Researcher: The target is a Streptomyces ParB N-terminal domain-containing protein, possibly just one domain of it: MTGMPYQGRLSTGLFNDRQIRAKEFNRWDQCHSAFTRGKRREIVDGYKAEITKRGGPKQPIWLDVDDATGHVYIGDGHHRAVALMELGVTEFAFHWRSCAKGGWFTMPPLERETFPFHLLSL

The starting binder is a nanobody: QVQLQESGGGLVQAGGSLRLSCAVSGITFSSYSLYWYRQAPGKQRELVAIILINGSTIYADSAKGRFTISRDNTKNTVYLQMDNLKPEDTAVYYCNAQNAIGIYWGQGTQVTVSS

Predicted complex (target, then binder):
Amino acid sequence: MTGMPYQGRLSTGLFNDRQIRAKEFNRWDQCHSAFTRGKRREIVDGYKAEITKRGGPKQPIWLDVDDATGHVYIGDGHHRAVALMELGVTEFAFHWRSCAKGGWFTMPPLERETFPFHLLSL
Amino acid sequence: QVQLQESGGGLVQAGGSLRLSCAVSGITFSSYSLYWYRQAPGKQRELVAIILINGSTIYADSAKGRFTISRDNTKNTVYLQMDNLKPEDTAVYYCNAQNAIGIYWGQGTQVTVSS
């Protein structure tokens, strides 16, 4: 064991306002709209090129689980998520952490703890 | 071979409407996200609208409320309905298809909006 975080795979279809939510934005439609121009668009296009060339992103997406609500958010990887969705990639690799609302982590490190998949049930 | 053929461009008075179509062959159309870009003379090509594989739509600020992207997977065709057209919408409009496998461009169709 090398102290690496748990890594799982999930469907990109879970990127929606009821399952895996955007943390930087209130809703996914706001996230997509914000990423249509400027520097954010360049970053998305860069990830699309990376994903096409390599068969996937270099780094897994980080998911944050809010301990108080059980809600699941993108903690790091909004541009990668948008790139995956625009390319129609069906699955993504991820790490995760529990956190309080407001961004601090409550259970570091999470190297061996599996993701609480039941939180994504509708 | 992959072909994207735009049609429906032309000359229209300000306030008018046009519907662009892009017929696509040589790919599995339903596995691609579809895009409209435009390029005005002397300007960089800019994104106008996206329709994702799942049918969700995304618009640039310049298009919101006036333009509607749609797709018909049975006809392998993506559309751009453009309403309340303004002279600043004058550009060559390009269809584009993208997924993890490939990115393909149409040849463009001219839209000219007179005042």

Both chains are numbered sequentially. Where do they meet?

Modeller: On a mostly helical target surface spanning His32 to Thr52 and Met85 to Val89. The nanobody uses its three CDR loops and its framework, where Leu47 rests against target Thr36 and Arg41, and Lys64 hydrogen-bonds to target Ser33. All structures and binding effects here are computed, and none is measured.

Researcher: The start is our working design. In its CDR3, Ala100 forms a backbone-to-backbone hydrogen bond with target Leu87. Which is predicted to bind more tightly, Ala100Arg or the working design?

Modeller: The working design, by far. The variant has no reliable placement on the target. A long, charged arginine may fit poorly beside that leucine.

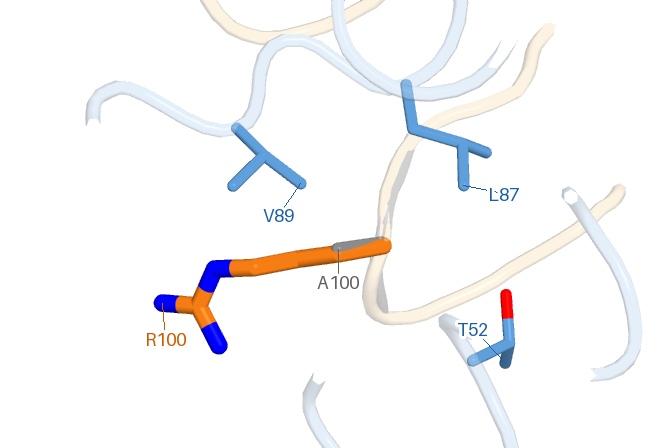
Ala100Arg overlaid on the earlier pose near Thr52, Leu87 and Val89, with the old side chain gray, the new one orange and target residues blue. Here and below, any dashes link polar atoms that lie close in one sampled model; the text follows the consensus of the predictions, so the two can differ.

Researcher: Ile58 in CDR2 lies against target His32. Is predicted binding worse or better with Ile58Thr plus Ala100Leu?

Modeller: Worse, and the docking is uncertain. Threonine offers less nonpolar surface and leucine adds bulk at the backbone bond, so either could be responsible.

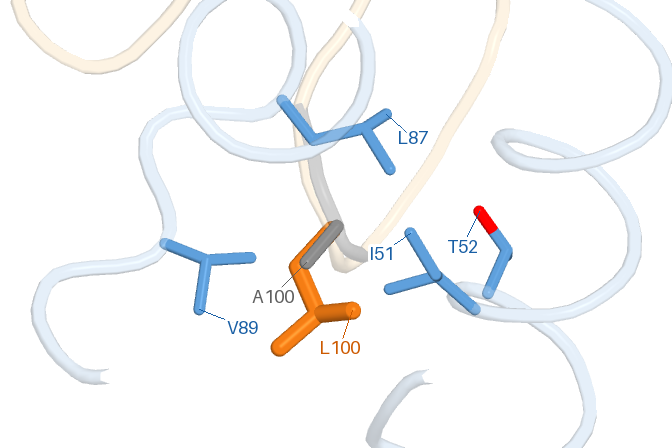
Ala100Leu near target Ile51, Thr52, Leu87 and Val89.

Researcher: CDR2's Ile50 contacts target Glu86, while CDR3's Asn99 grazes target Thr52 and Leu87. Does predicted binding rise after Ile50Arg with Asn99Met?

Modeller: No, it falls sharply, with no dependable pose. Arginine could pair with glutamate in principle, but may lack room here. Methionine's share is unknown.

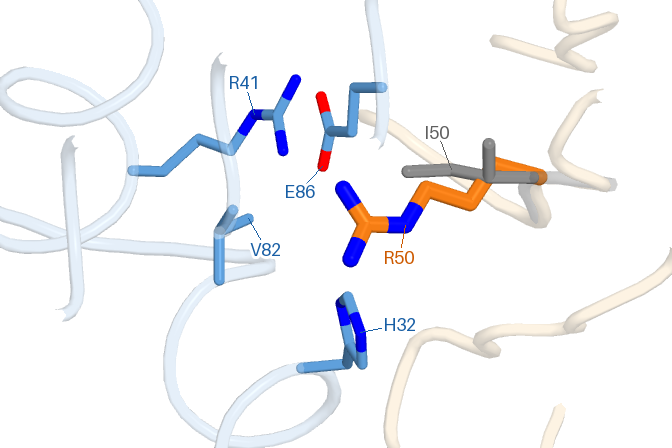
Ile50Arg overlaid on the earlier pose near target His32, Arg41, Val82 and Glu86.

Researcher: Leu52 in CDR2 also leans on target Glu86. Is Leu52Pro predicted to strengthen or weaken binding?

Modeller: To weaken it greatly, leaving the pose unresolved. Proline restricts the backbone and removes its amide hydrogen, which may distort the loop.

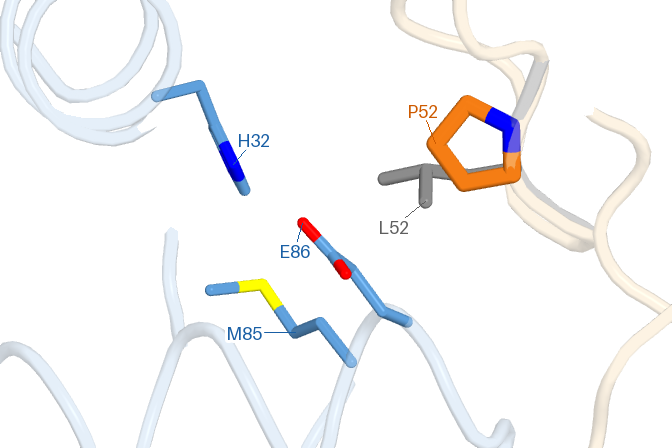
Leu52Pro overlaid on the earlier pose near target His32, Met85 and Glu86.

Researcher: The binder's Ser33, in CDR1, hydrogen-bonds to the backbone of target Glu86. CDR2's Tyr59 brushes target Ser33 and Thr36. How does Ser33Arg with Tyr59Arg compare with the working design?

Modeller: The working design is expected to bind far more tightly, and the variant finds no clear position. Arginine probably cannot reproduce serine's short-range bond, though the mutations are not separated.

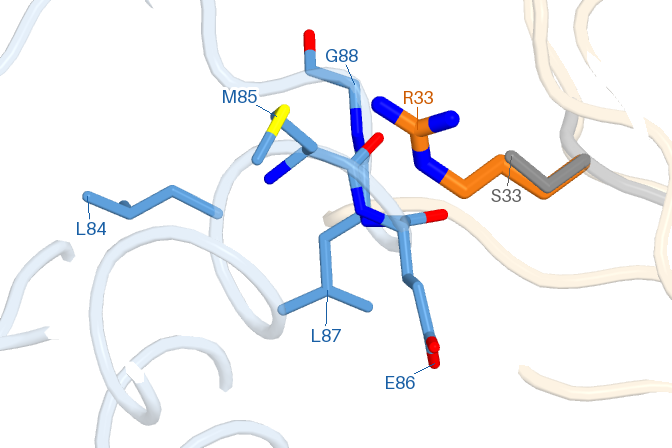
Ser33Arg overlaid on the earlier pose near target residues Leu84 through Gly88.

Researcher: Is modelled binding worse or better with Ser33Thr and Leu52Pro, changing two contacts with target Glu86?

Modeller: Much worse, again without a trustworthy pose. Threonine retains a hydroxyl, but proline alone is already damaging, so this says little about position 33.

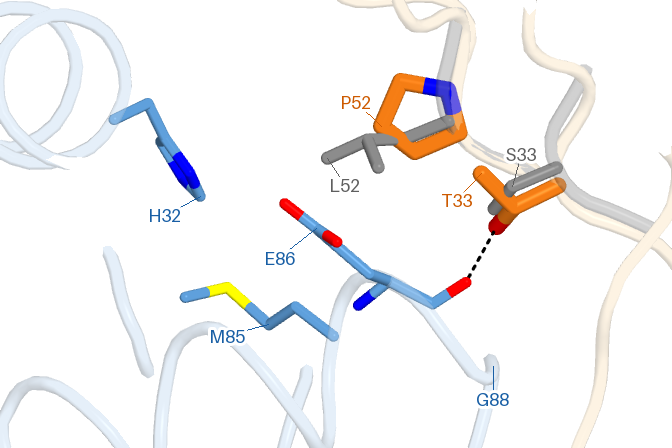
Ser33Thr and Leu52Pro near target His32, Met85, Glu86 and Gly88.

Researcher: In CDR3, Gln98 hydrogen-bonds to target Lys48, and Ile101 has no lasting contact. Does predicted binding rise after Gln98Ile with Ile101Val?

Modeller: No, it drops steeply, and the placement is unclear. A branched isoleucine might crowd the lysine, although valine could also alter the loop.

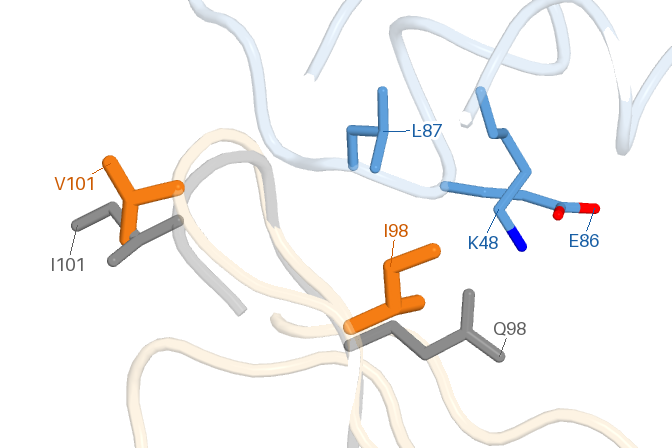
Gln98Ile and Ile101Val, with target Lys48, Glu86 and Leu87.

Researcher: Take Leu52Tyr with Ile58Leu, at the CDR2 contacts with target Glu86 and His32. Should they strengthen or weaken binding?

Modeller: They are predicted to weaken it greatly, and no convincing complex emerges. Both the larger ring and the shifted branch point could disturb packing.

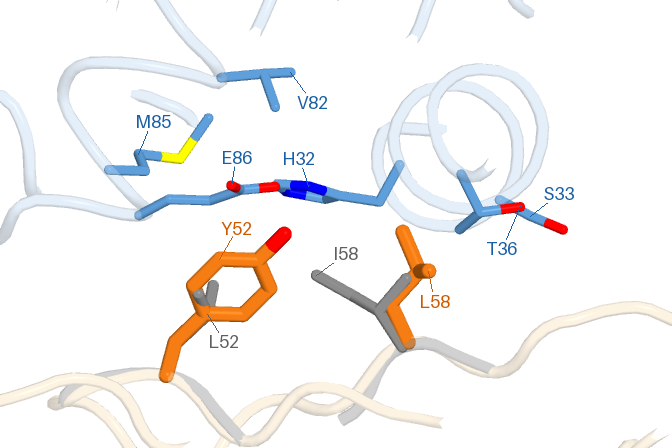
Leu52Tyr and Ile58Leu overlaid on the earlier pose near target His32, Ser33, Thr36, Val82, Met85 and Glu86.

Researcher: Gln98Ala replaces the glutamine bonded to target Lys48. Which binds more tightly in the predictions, this variant or the working design?

Modeller: The variant, by a wide margin, and it becomes the working design. Ala98 only skims target Lys48, Glu86 and Leu87. However, framework Tyr37 gains hydrogen bonds to target Arg41 and Asp45, and the Asn99 backbone gains one to target Thr52. The smaller side chain probably lets the surfaces settle together, outweighing the lost bond.

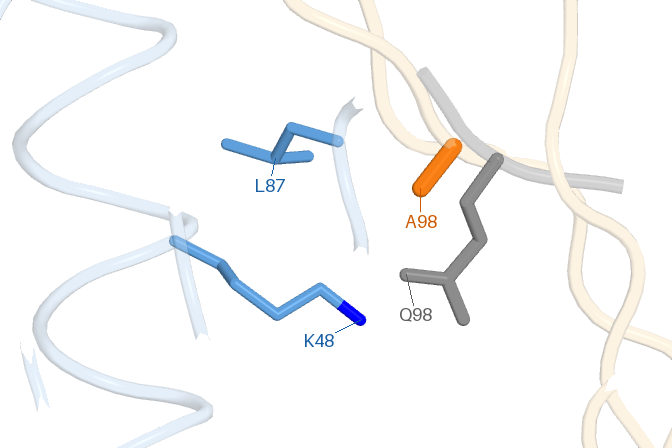
Gln98Ala near target Lys48 and Leu87.

Researcher: Next come Ile50Ala, at the contact with target Glu86, and Ala98Ile, at that lightly touching alanine. Is predicted binding worse or better?

Modeller: Far worse, with no settled pose. Isoleucine may refill the space that alanine frees, but I cannot separate that from trimming Ile50.

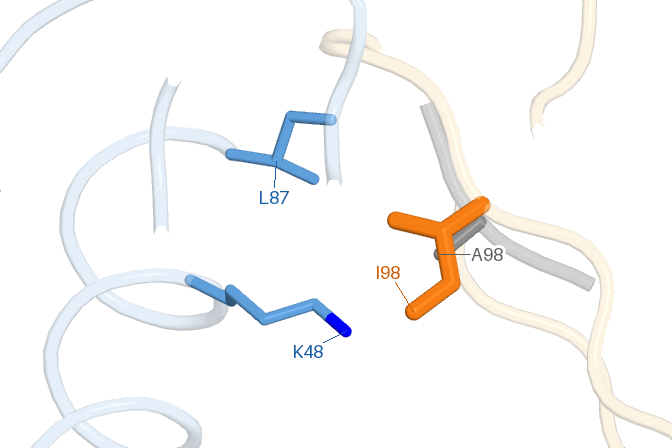
Ala98Ile near target Lys48 and Leu87.

Researcher: CDR2's Asn54 has no persistent contact, and Ala98 just reaches target Lys48 and Leu87. Does predicted binding rise after Asn54Ser with Ala98Gly?

Modeller: No, it falls a long way, and the docking is unreliable. Glycine may make CDR3 too flexible, though serine could contribute.

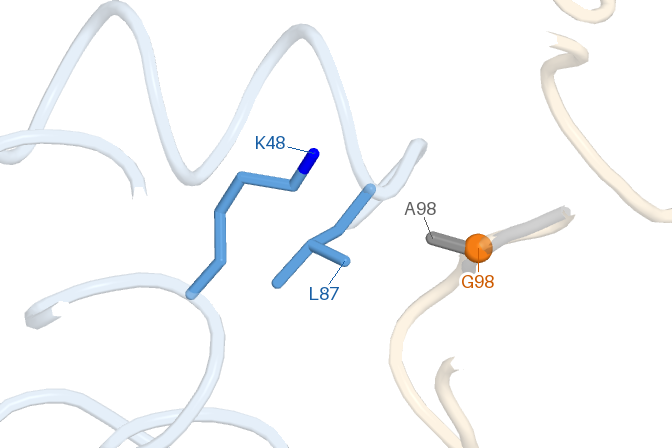
Ala98Gly overlaid on the earlier pose near target Lys48 and Leu87.

Researcher: Ala100 keeps its backbone bond to target Leu87, and Ile101 now grazes target Thr52. Is Ala100Thr with Ile101His predicted to strengthen or weaken binding?

Modeller: Neither; it stays about the same, so the working design stands. Thr100 contacts target Val89 in place of that bond, and His101 still grazes Thr52. Binder Tyr37 adds packing against target Asp45, and it and Asn96 hydrogen-bond to target Lys48, while binder Tyr35 loses its bond there. The exchanges appear to cancel.

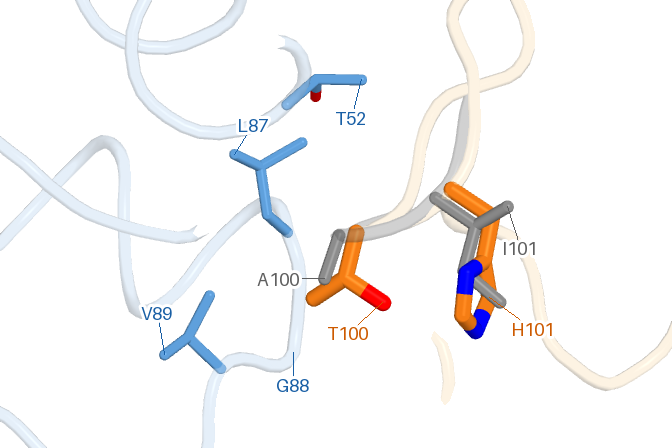
Ala100Thr and Ile101His near target Thr52, Leu87, Gly88 and Val89.

Researcher: CDR3's Ile103 rests on target Lys48, which Ala98 only brushes. Compare Ala98Glu plus Ile103Gln with the working design: which should bind more tightly?

Modeller: The working design is strongly favored in the prediction. Glu98 forms a salt bridge with target Lys48 and contacts Leu87, but Gln103 loses steady contact. The bonds from binder Tyr37 and the Asn99 backbone also vanish. That suggests a longer residue at 98 obstructs the fit despite its complementary charge, though Gln103 may share the cost.

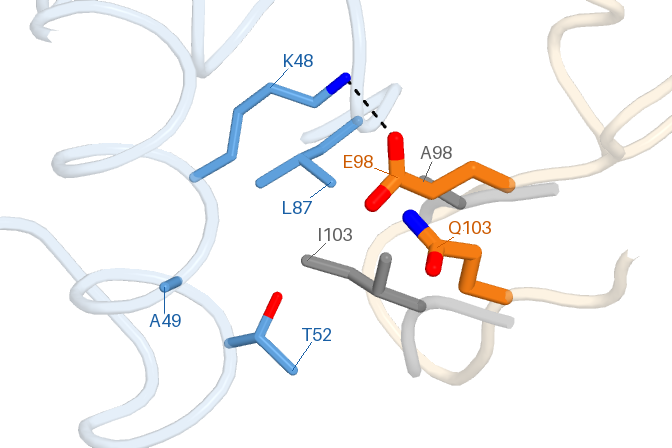
Ala98Glu and Ile103Gln near target Lys48, Ala49, Thr52 and Leu87.

Researcher: CDR2's Thr57 makes no regular contact, while the Asn99 backbone bonds to target Thr52. Is computed binding worse or better with Thr57Pro and Asn99Leu?

Modeller: Much worse, with the placement in doubt. Either mutation might reshape its loop; the contacts cannot say which.

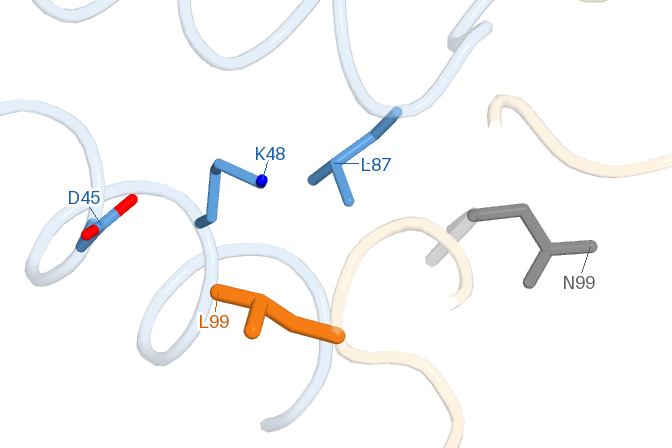
Asn99Leu overlaid on the earlier pose near target Asp45, Lys48 and Leu87.

Researcher: Asn99Glu and Ala100Asn change the residues whose backbones bond to target Thr52 and Leu87. Does predicted binding rise?

Modeller: No, it falls heavily, without a credible pose. Even backbone bonds depend on loop shape, which these larger side chains may disturb.

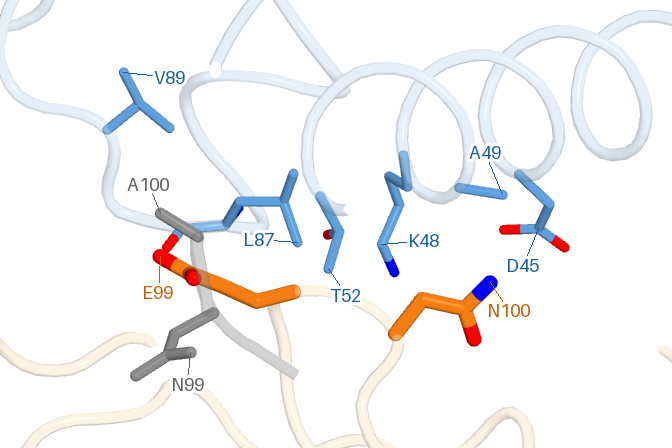
Asn99Glu and Ala100Asn overlaid on the earlier pose near target Asp45, Lys48, Ala49, Thr52, Leu87 and Val89.

Researcher: CDR1's Tyr35 packs against target Lys48 and Glu86, hydrogen-bonding to the lysine and the glutamate's backbone. Is Tyr35Phe predicted to strengthen or weaken binding?

Modeller: To strengthen it, so it joins Ala98 in the working design. Phe35 retains only the packing against Glu86, and binder Leu52 loses its contact there. The contacts alone do not explain the gain. Perhaps burying the hydroxyl costs more than its bonds repay.

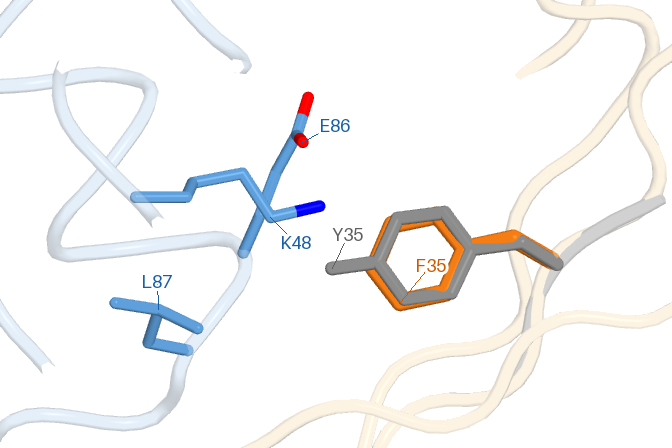
Tyr35Phe near target Lys48, Glu86 and Leu87.

Researcher: In this working design, Asn99 only lightly touches target Thr52 and Leu87. Which is expected to bind more tightly, it or the Asn99Thr variant?

Modeller: The working design. Thr99 does hydrogen-bond to the backbone of target Leu87, yet predicted binding is weaker. Asparagine may better support the loop's shape, consistent with the losses in paired mutations here.

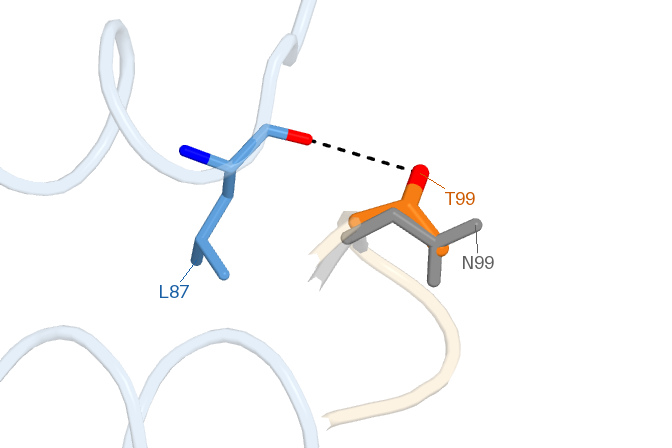
Asn99Thr near target Leu87.

Researcher: In CDR2, Ile50 presses against target Glu86, and Ile53 skims target Leu87 and Gly88. Is predicted binding worse or better with Ile50Gly and Ile53Val?

Modeller: Better, and both are carried forward. Neither new residue holds a steady contact, but binder Leu52 regains its packing on target Glu86, and Ile58 now reaches it too. Removing bulk may let these neighbors close in, though neither mutation is isolated. The earlier loss with Ile50Ala could therefore stem from its partner, Ala98Ile.

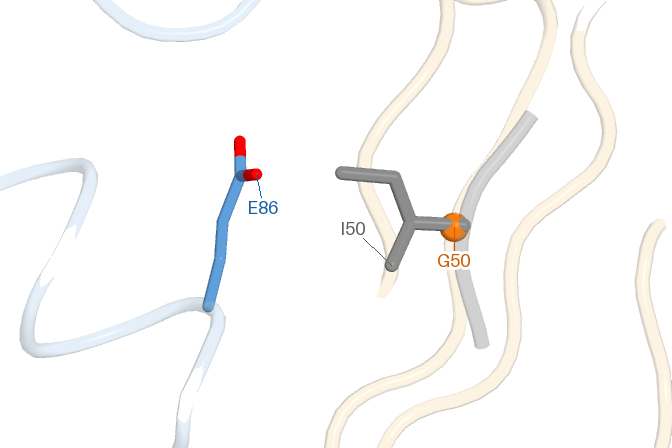
Ile50Gly near target Glu86.

Researcher: Which design is best overall?

Modeller: That last one, combining Tyr35Phe, Ile50Gly, Ile53Val and Gln98Ala. It is predicted to bind far better than the start, with a confidently modelled interface.

Its sequence is: QVQLQESGGGLVQAGGSLRLSCAVSGITFSSYSLFWYRQAPGKQRELVAGILVNGSTIYADSAKGRFTISRDNTKNTVYLQMDNLKPEDTAVYYCNAANAIGIYWGQGTQVTVSS

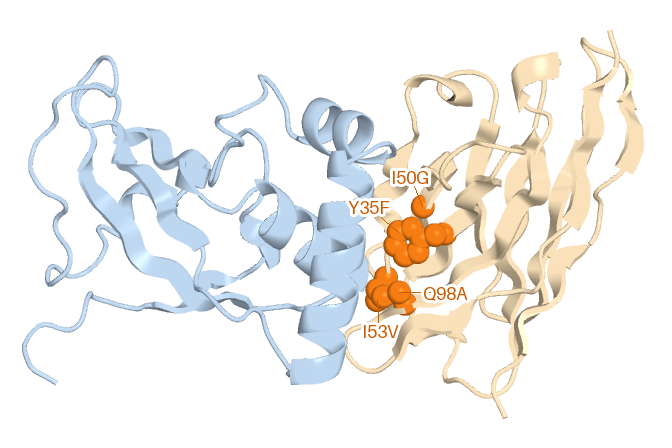
The final complex, with the target pale blue, the binder pale orange and side chains that differ from the start as orange spheres.

Researcher: What does this target want from a binder?

Modeller: The predictions favor nonpolar packing around target Glu86 from binder Phe35, Leu52 and Ile58, with the small Ser33 bonding to its backbone. Ile58 also covers target His32.

In the framework, they favor Tyr37 hydrogen-bonding to target Arg41 and Asp45, and Leu47 against Thr36 and Arg41. Polar Gln44 and Lys64 bond to target Glu42 and Ser33, respectively.

In CDR3, they favor alanine at 98, Asn99 and Ala100 with backbone bonds to target Thr52 and Leu87, and nonpolar Ile103 against target Lys48. Glycine at 50 is favored together with valine at 53.

They disfavor proline at 52, arginine at 100 and replacing Asn99. Paired mutations also caution against arginine at 33 or 50, and glycine or larger residues at 98. Above all, they argue against adding a hydrogen bond or salt bridge at the expense of the surrounding fit.